Swapping side chains on a minibinder for a PadR regulator

The target was a PadR N-terminal domain-containing transcription regulator from Actinomycetes, possibly one domain of the full protein: MLALLHERPMHGYEMIQELEQRTGGIWRPSPGSVYPTLQLLEDEGLIVAEESGGRKRFVLTDAGRPEAEAAAQNAPWQEYGAENVSQAQEFRDAAIGIMDALRQVGFNGTSEQRAQALEVLTETRRKLYAILAD

The starting design was a 94-residue minibinder: MSRRDLEELLRRTRSLIEGIFRLPAPEAERQAREIARLIRRTNKGEYRRIDLIADFIVDQVEIAGLRDERPRMELRSELYILEVLVERALAAQS

In silico complex, binder last:
Amino acid sequence: MLALLHERPMHGYEMIQELEQRTGGIWRPSPGSVYPTLQLLEDEGLIVAEESGGRKRFVLTDAGRPEAEAAAQNAPWQEYGAENVSQAQEFRDAAIGIMDALRQVGFNGTSEQRAQALEVLTETRRKLYAILAD
Amino acid sequence: MSRRDLEELLRRTRSLIEGIFRLPAPEAERQAREIARLIRRTNKGEYRRIDLIADFIVDQVEIAGLRDERPRMELRSELYILEVLVERALAAQS
Repeated sequence: MLALLHERPMHGYEMIQELEQRTGGIWRPSPGSVYPTLQLLEDEGLIVAEESGGRKRFVLTDAGRPEAEAAAQNAPWQEYGAENVSQAQEFRDAAIGIMDALRQVGFNGTSEQRAQALEVLTETRRKLYAILAD
Repeated sequence: MSRRDLEELLRRTRSLIEGIFRLPAPEAERQAREIARLIRRTNKGEYRRIDLIADFIVDQVEIAGLRDERPRMELRSELYILEVLVERALAAQS
């Protein structure tokens, strides 16, 4: 995110769009990761928000400029997919396994089995978003 | 935020989740803006994660709007997080 602000001031949502565009659609970070990170950078004095019309546009401070320049030289979007490949593969394999199970329940399950699967899905959704709310 | 404010926020959040793919874009945008406005009027720095969701909502509605499926899916995910945060805040109050 500092690498993007090195180029120009941006709103949080613009950064999401820009990161997606620069990675060819491979990586679109969530607002739940971007906005808290921007708040952290502001708390550290590396960026400052300019408010207009109820919206925040973020700008580098003098303290943030050296770190943004360094980040631009090693922009993470240029090396996307090289990080934590083993962990990312494990997460993806688990997700695929869940999708396969859901297809089996959908095509071959009884009404009672589908009702039970819906309950599992509902609870899983709540648990996953609870993790992200931490 | 008072307990009443949190209960109102929860009600509005759940209502928009329910309608997120059914509502016409102007109505979804109006409800999203109302959620953000409620947060900004009543959450005076107490729940920072909730303020950040309000910031996201205002940016998204202004920059992208809610005519397309992608912004609606993105908003719904954040509304699910908001629902959890508000539920936790309500549970923590006596």

The site centered on the target's Y13, P31 and Y35, a patch of rings bordered by charged residues including R28, D43, R55 and K56. The binder's third helix lay across this patch, while its fourth touched both the patch and the target's C-terminal stretch. All structures and binding effects here were computed, and it would take experiments to confirm them. Each step was compared with the parent sequence, meaning the best design up to that point.

Step 1 was E62->P + E74->Y, which I read as a predicted loss for binding. The binder's E62 had rested against target R55, and its E74 had made a hydrogen bond to target Y13 and a salt bridge to target R28. The variant could not be placed reliably. Proline tends to disrupt helices and tyrosine cannot replace a negative charge, so either swap could have been responsible.

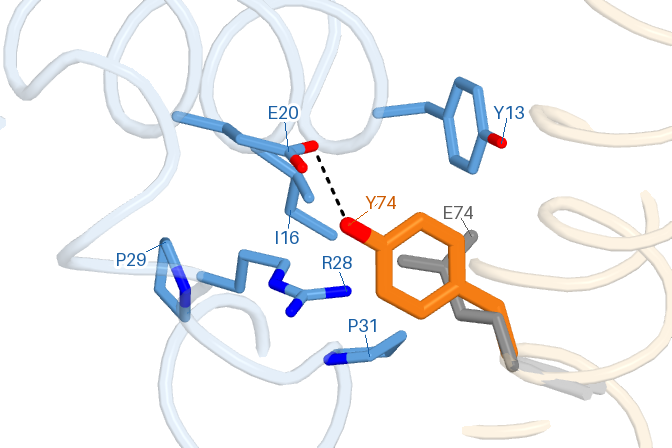
E74->Y near target Y13, R28 and P31, with the old side chain gray, the new one orange and target residues blue. The close-ups each come from a single predicted structure, whose polar contacts are dashed; the discussion ignores those that don't recur across predictions.

In step 2, predicted binding strength for the Q60->V variant seemed about level with the parent sequence. Glutamine and valine both packed against target Y13 from the third helix, although the binder's E74 lost touch with target P31. The swap was not kept.

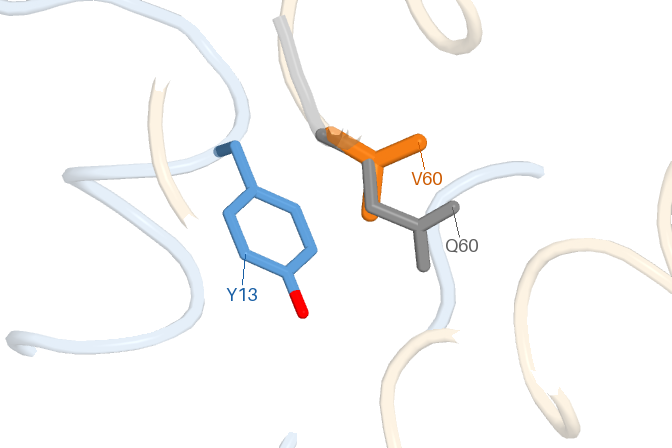
Q60->V beside target Y13.

In step 3, the modeled complex suggested that R40->Q + L52->A + Q60->V tightened binding. On the binder's second helix, R40 had hydrogen-bonded to the backbone of target G54, which glutamine only grazed. On the third, A52 kept leucine's contacts with target Y35 and Q39 but let go of P36, and V60 stayed against target Y13. New hydrogen bonds joined binder D59 to the backbone of target G12 and Y13, and the backbone of binder R48 to target Q39. Less bulk may have let the helix settle, but no single swap could be credited. All three were carried forward.

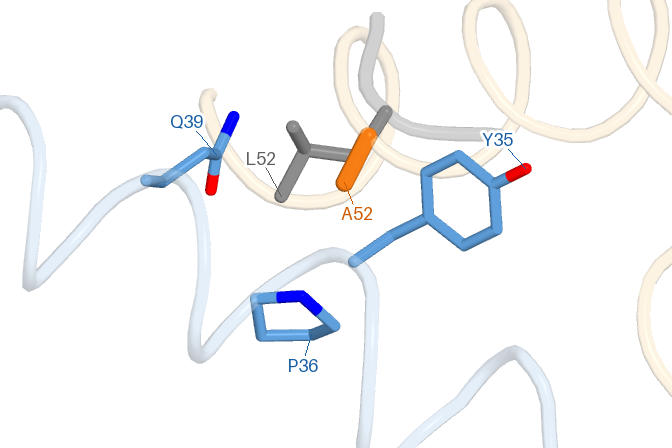
L52->A beside target Y35, P36 and Q39.

Step 4 tried D55->N + E62->D + E78->R, which in silico lowered affinity sharply and left no dependable pose. In the parent sequence, D55 had formed a salt bridge with target K56, E62 had leaned on target R55, and E78 had hydrogen-bonded to the backbone of target G32. Neutralizing one acid, shortening another and reversing the charge of the third probably suited this site's basic residues poorly.

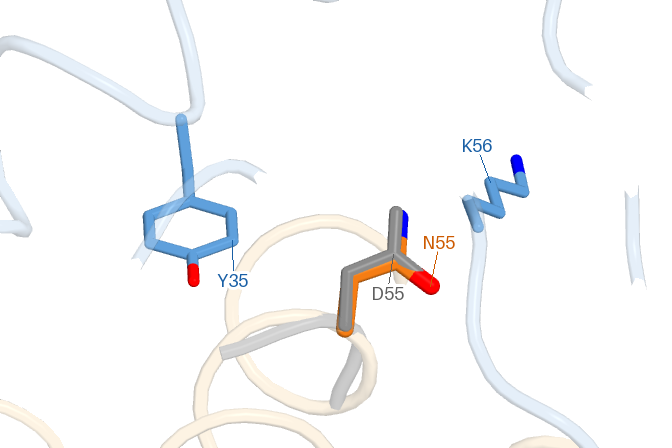
D55->N beside target Y35 and K56.

With R67->A in step 5, the binder was expected to hold the target much as before. Neither side chain made a lasting target contact from this loop. A salt bridge between binder E87 and target R126 disappeared at no apparent cost, and the parent sequence stayed as it was.

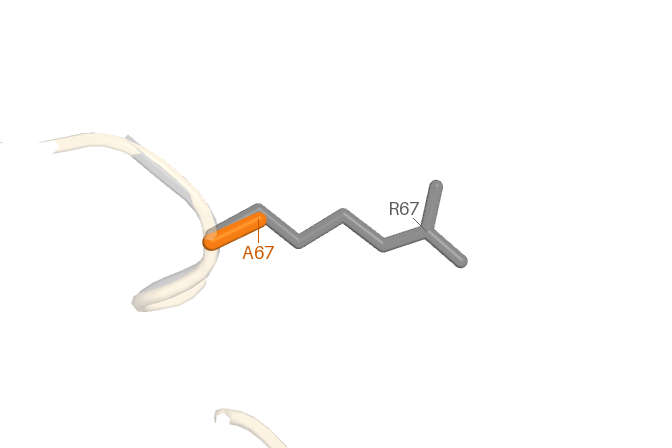
R67->A, with no target residue near enough to draw.

As I saw it, D59->S in step 6 was a loss for predicted binding. From the third helix, aspartate had hydrogen-bonded to target Y35 and the backbone of target G12 and Y13. Serine merely brushed the two tyrosines, presumably because one short hydroxyl could not do the work of a carboxylate. Binder R14 also ended up near the similarly charged target R126.

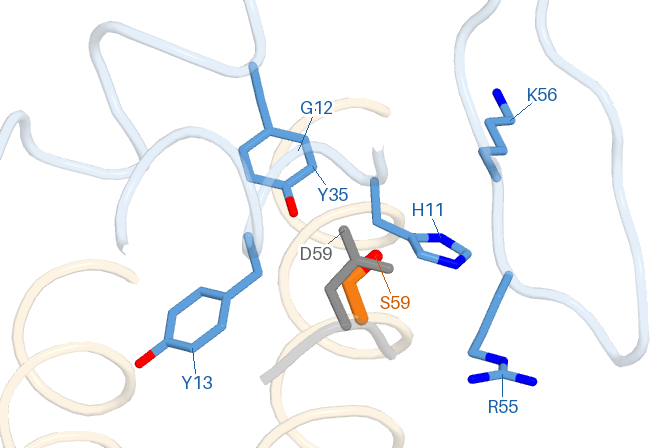
D59->S among target G12, Y13 and Y35.

In step 7, computed binding strength for the V58->A variant came out higher than for the parent sequence. Both side chains packed against target R55 from the third helix, and a hydrogen bond between binder Y80 and target R125 was lost, so the contacts did not explain the gain. Alanine's greater preference for helices may have helped. The swap was kept.

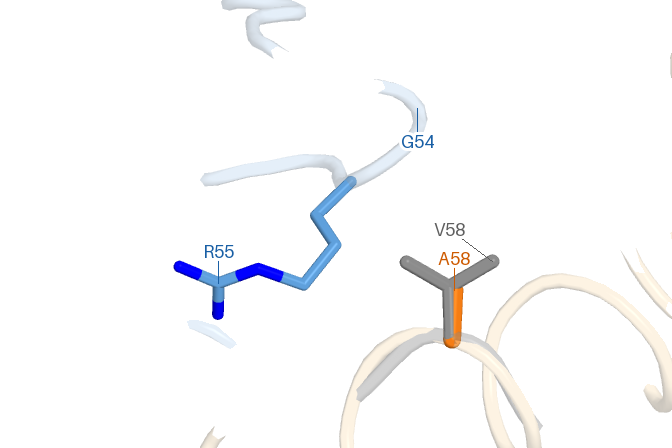
V58->A beside target G54 and R55.

Modeling in step 8 indicated that D55->A loosened binding greatly. Alanine still touched target Y35, but both the packing and the salt bridge with target K56 were gone. This third-helix position apparently needed to pair with the lysine as well as cover the ring.

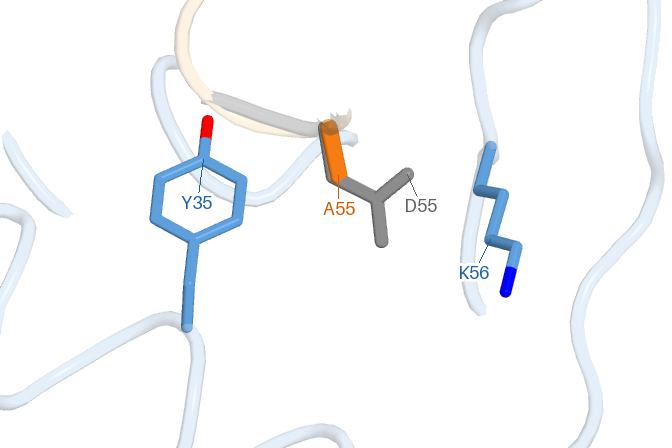
D55->A beside target Y35 and K56.

Step 9 brought I50->M + V84->S, which raised affinity in silico. Position 50, on the third helix, had no stable target contact before or after. On the fourth, V84 had packed against target A130 and A133, and serine gave that up. The contacts offered no clear reason for the gain, though they suggested that this packing was dispensable. Both swaps joined the parent sequence.

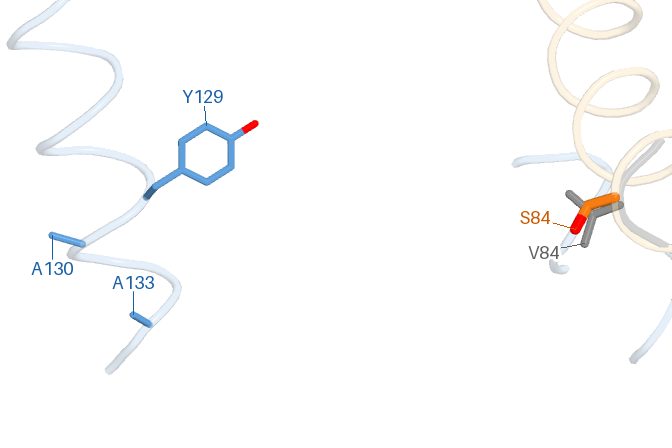
V84->S near target Y129, A130 and A133.

Step 10, F56->K + A58->Q, struck me as a large predicted loss, with no trustworthy pose. The binder's F56 had nestled among target Y13, P31 and Y35, while A58 had touched target R55. A charged, flexible lysine seemed a poor match for those rings, although the larger side chain at 58 could have contributed.

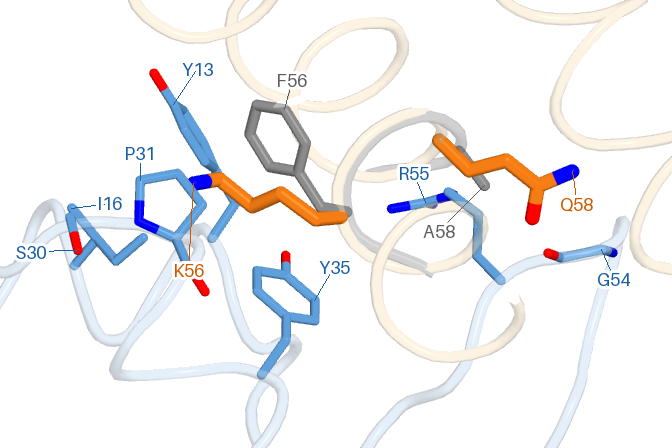
F56->K + A58->Q laid onto the earlier pose, near target Y13, P31, Y35 and R55.

In step 11, predicted binding strength for R48->K + V60->Q + A64->Y fell far below that of the parent sequence, and the binder's placement became uncertain. Its R48 had paired with target D43, while V60 and A64 had both touched target Y13. Lysine kept the charge and glutamine had been tolerated at 60 earlier, so crowding by the new tyrosine was a plausible but unproven cause.

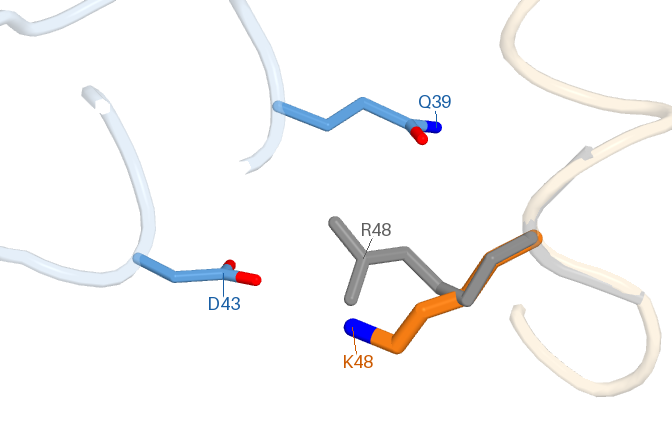
R48->K laid onto the earlier pose, beside target Q39 and D43.

For step 12, the model suggested that R48->M + D59->S loosened binding severely. No convincing complex emerged. Methionine could not reproduce arginine's salt bridge to target D43, and serine at 59 had already fared poorly alone, so the third helix probably lost two anchors at once.

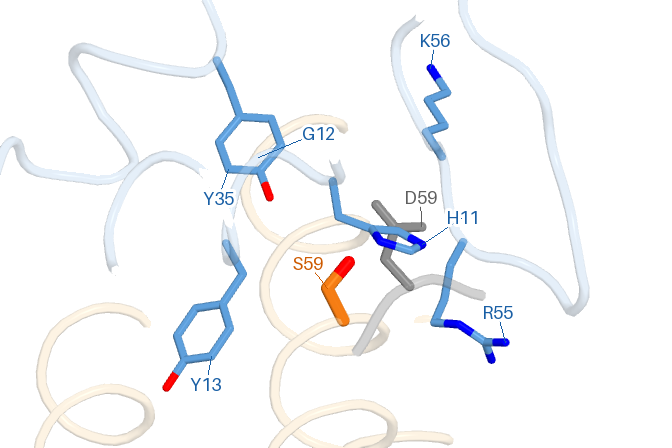
D59->S near target G12, Y13 and Y35.

In silico, E74->R in step 13 cut affinity steeply, and the variant found no well-defined position on the target. From the fourth helix, glutamate had engaged target Y13, P31 and R28. Arginine would have set a positive charge opposite target R28, likely turning attraction into repulsion.

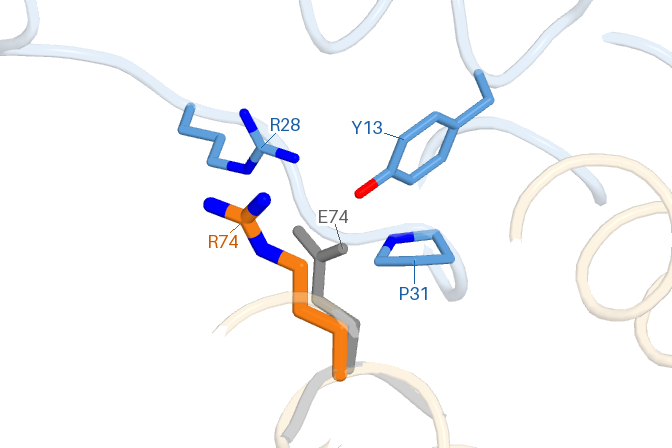
E74->R laid onto the earlier pose, beside target Y13, R28 and P31.

With A52->L + A58->V + E78->Q in step 14, the binder was predicted to bind far less avidly. Leucine again reached target P36 and Q39, and valine stayed on target R55. Glutamine still touched target P31 but lost the hydrogen bond to the backbone of G32, for which a carboxylate is probably the better partner. Hydrogen bonds from binder Q40 to target G54 and binder R48 to target Q39 also vanished. With two swaps undoing earlier changes, restored bulk and lost charge could not be separated.

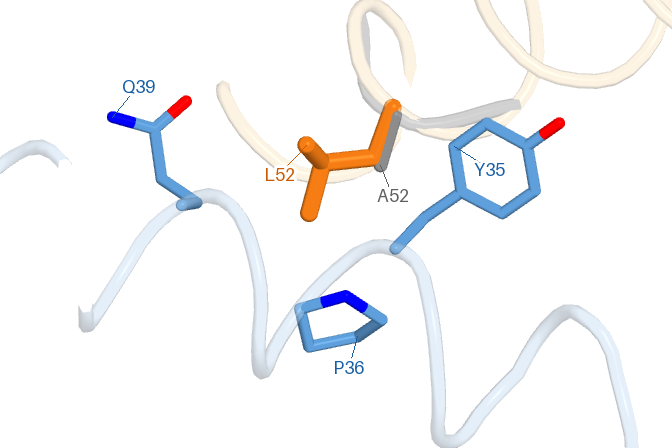
A52->L beside target Y35, P36 and Q39, with the old binder laid onto the new pose.

In step 15, modeled binding strength for the D59->E variant seemed much lower than for the parent sequence. Glutamate kept the hydrogen bonds to target G12, Y13 and Y35, added one to the backbone of target K56, and traded packing on target Y13 for H11 and R55. Those contacts did not explain the drop. Perhaps the extra methylene could be accommodated only with strain.

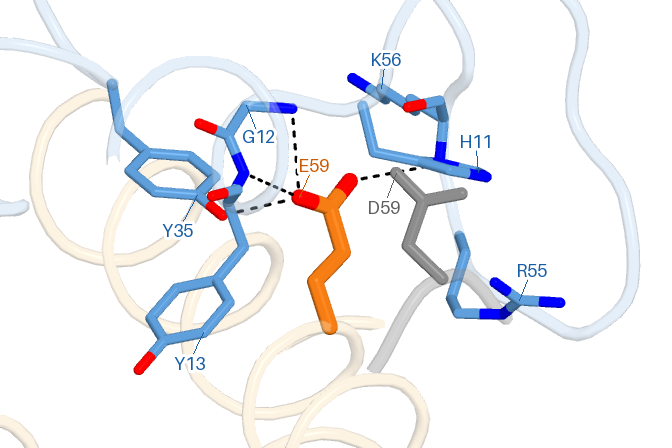
D59->E among target H11, G12, Y13, Y35, R55 and K56.

To my eye, F56->W in step 16 was a major loss for predicted binding. Tryptophan retained target P31 and Y35 but lost Y13. Binder E74 also lost its hold on target Y13, and binder D59 stopped packing against target Y35. The larger ring apparently unsettled its neighbors in a space that suited phenylalanine.

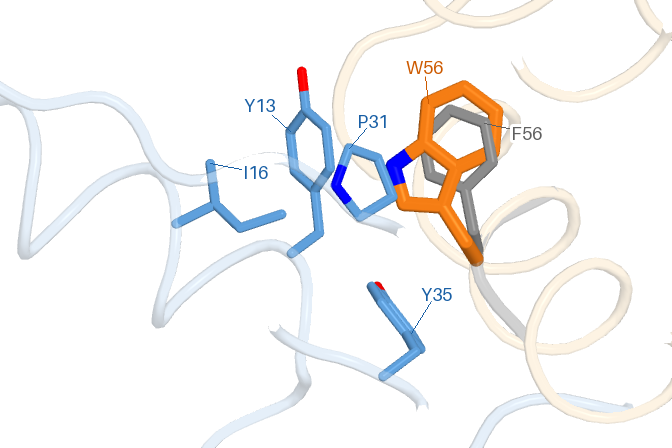
F56->W among target Y13, P31 and Y35, with the old binder laid onto the new pose.

In step 17, the Q40->M + E74->T variant had far weaker computed binding than the parent sequence. The binder's Q40 had by then formed a hydrogen bond to the backbone of target G54, which methionine hardly reached. Threonine kept target P31 and hydrogen-bonded to target R28, but lost the salt bridge and the contact with target Y13. A short, neutral side chain seemed an incomplete substitute, though either swap could have mattered.

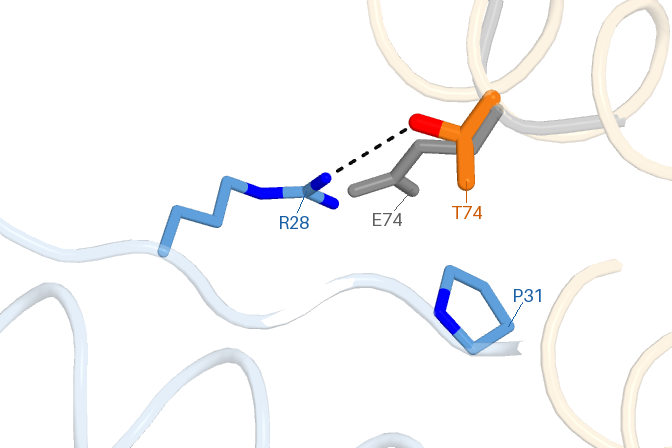
E74->T beside target R28 and P31, with the old binder laid onto the new pose.

In step 18, modeling suggested that A52->V + R70->F + E74->Q loosened binding drastically, leaving no reliable pose to inspect. The binder's A52 had sat against target Y35, and its R70 and E74 had formed salt bridges with target E20 and R28, respectively. Removing both charges from the fourth helix was a likely cost, and the branched valine may have added to it.

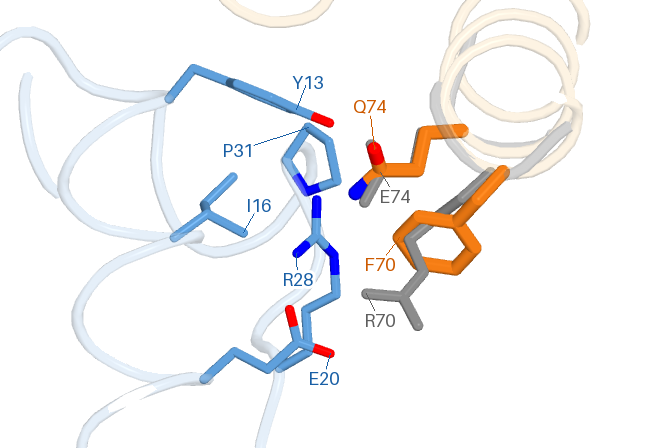
R70->F + E74->Q laid onto the earlier pose, near target Y13, E20, R28 and P31.

Step 19 tested R48->S, which lowered affinity greatly in silico. The backbone hydrogen bond to target Q39 survived, but the packing against it and the salt bridge to target D43 did not. Arginine's reach and charge therefore appeared to be what counted here.

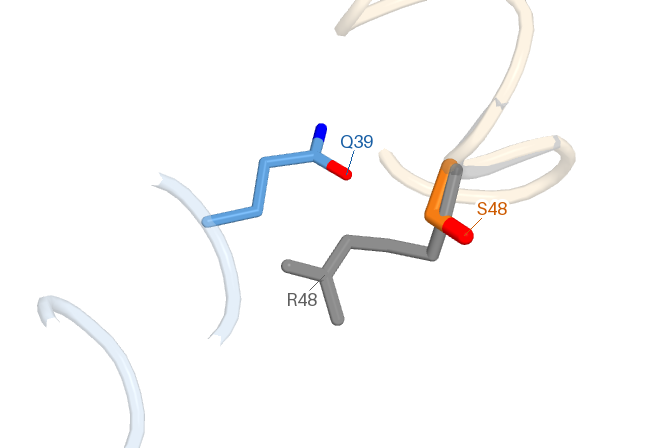
R48->S beside target Q39, with the old binder laid onto the new pose.

The best design was the one from step 9, carrying R40->Q + I50->M + L52->A + V58->A + Q60->V + V84->S. It had a confidently modeled interface and was predicted to bind far better than the start: MSRRDLEELLRRTRSLIEGIFRLPAPEAERQAREIARLIQRTNKGEYRRMDAIADFIADVVEIAGLRDERPRMELRSELYILESLVERALAAQS

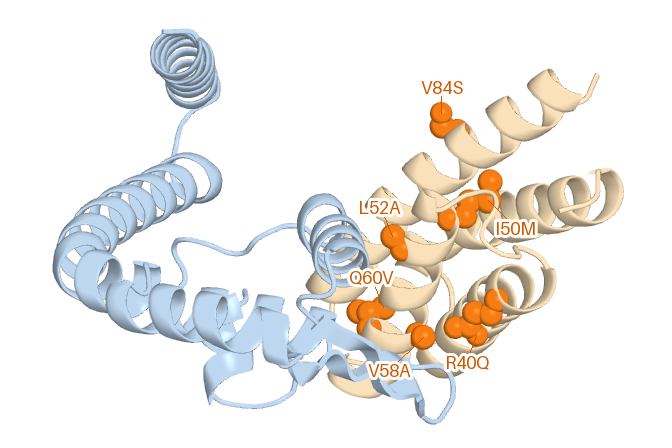
The final complex, with the target pale blue, the binder pale orange and side chains that differ from the start as orange spheres.

Overall, the predictions favored a binder with F56 seated among target Y13, P31 and Y35, and D59 hydrogen-bonding to target G12, Y13 and Y35. Around that core, they favored complementary charges: binder R48 for target D43, binder D55 for target K56, and binder E74 for target R28. Alanine beat valine at binder position 58. Support for the binder's Q40, A52, V60, R70 and E78 was less direct, since it came from combined swaps, and contact with the target's C-terminal stretch appeared unnecessary. The changes to avoid, by these predictions, were removing or reversing the anchoring charges, enlarging the ring at 56, and making the side chain at 59 either shorter or longer.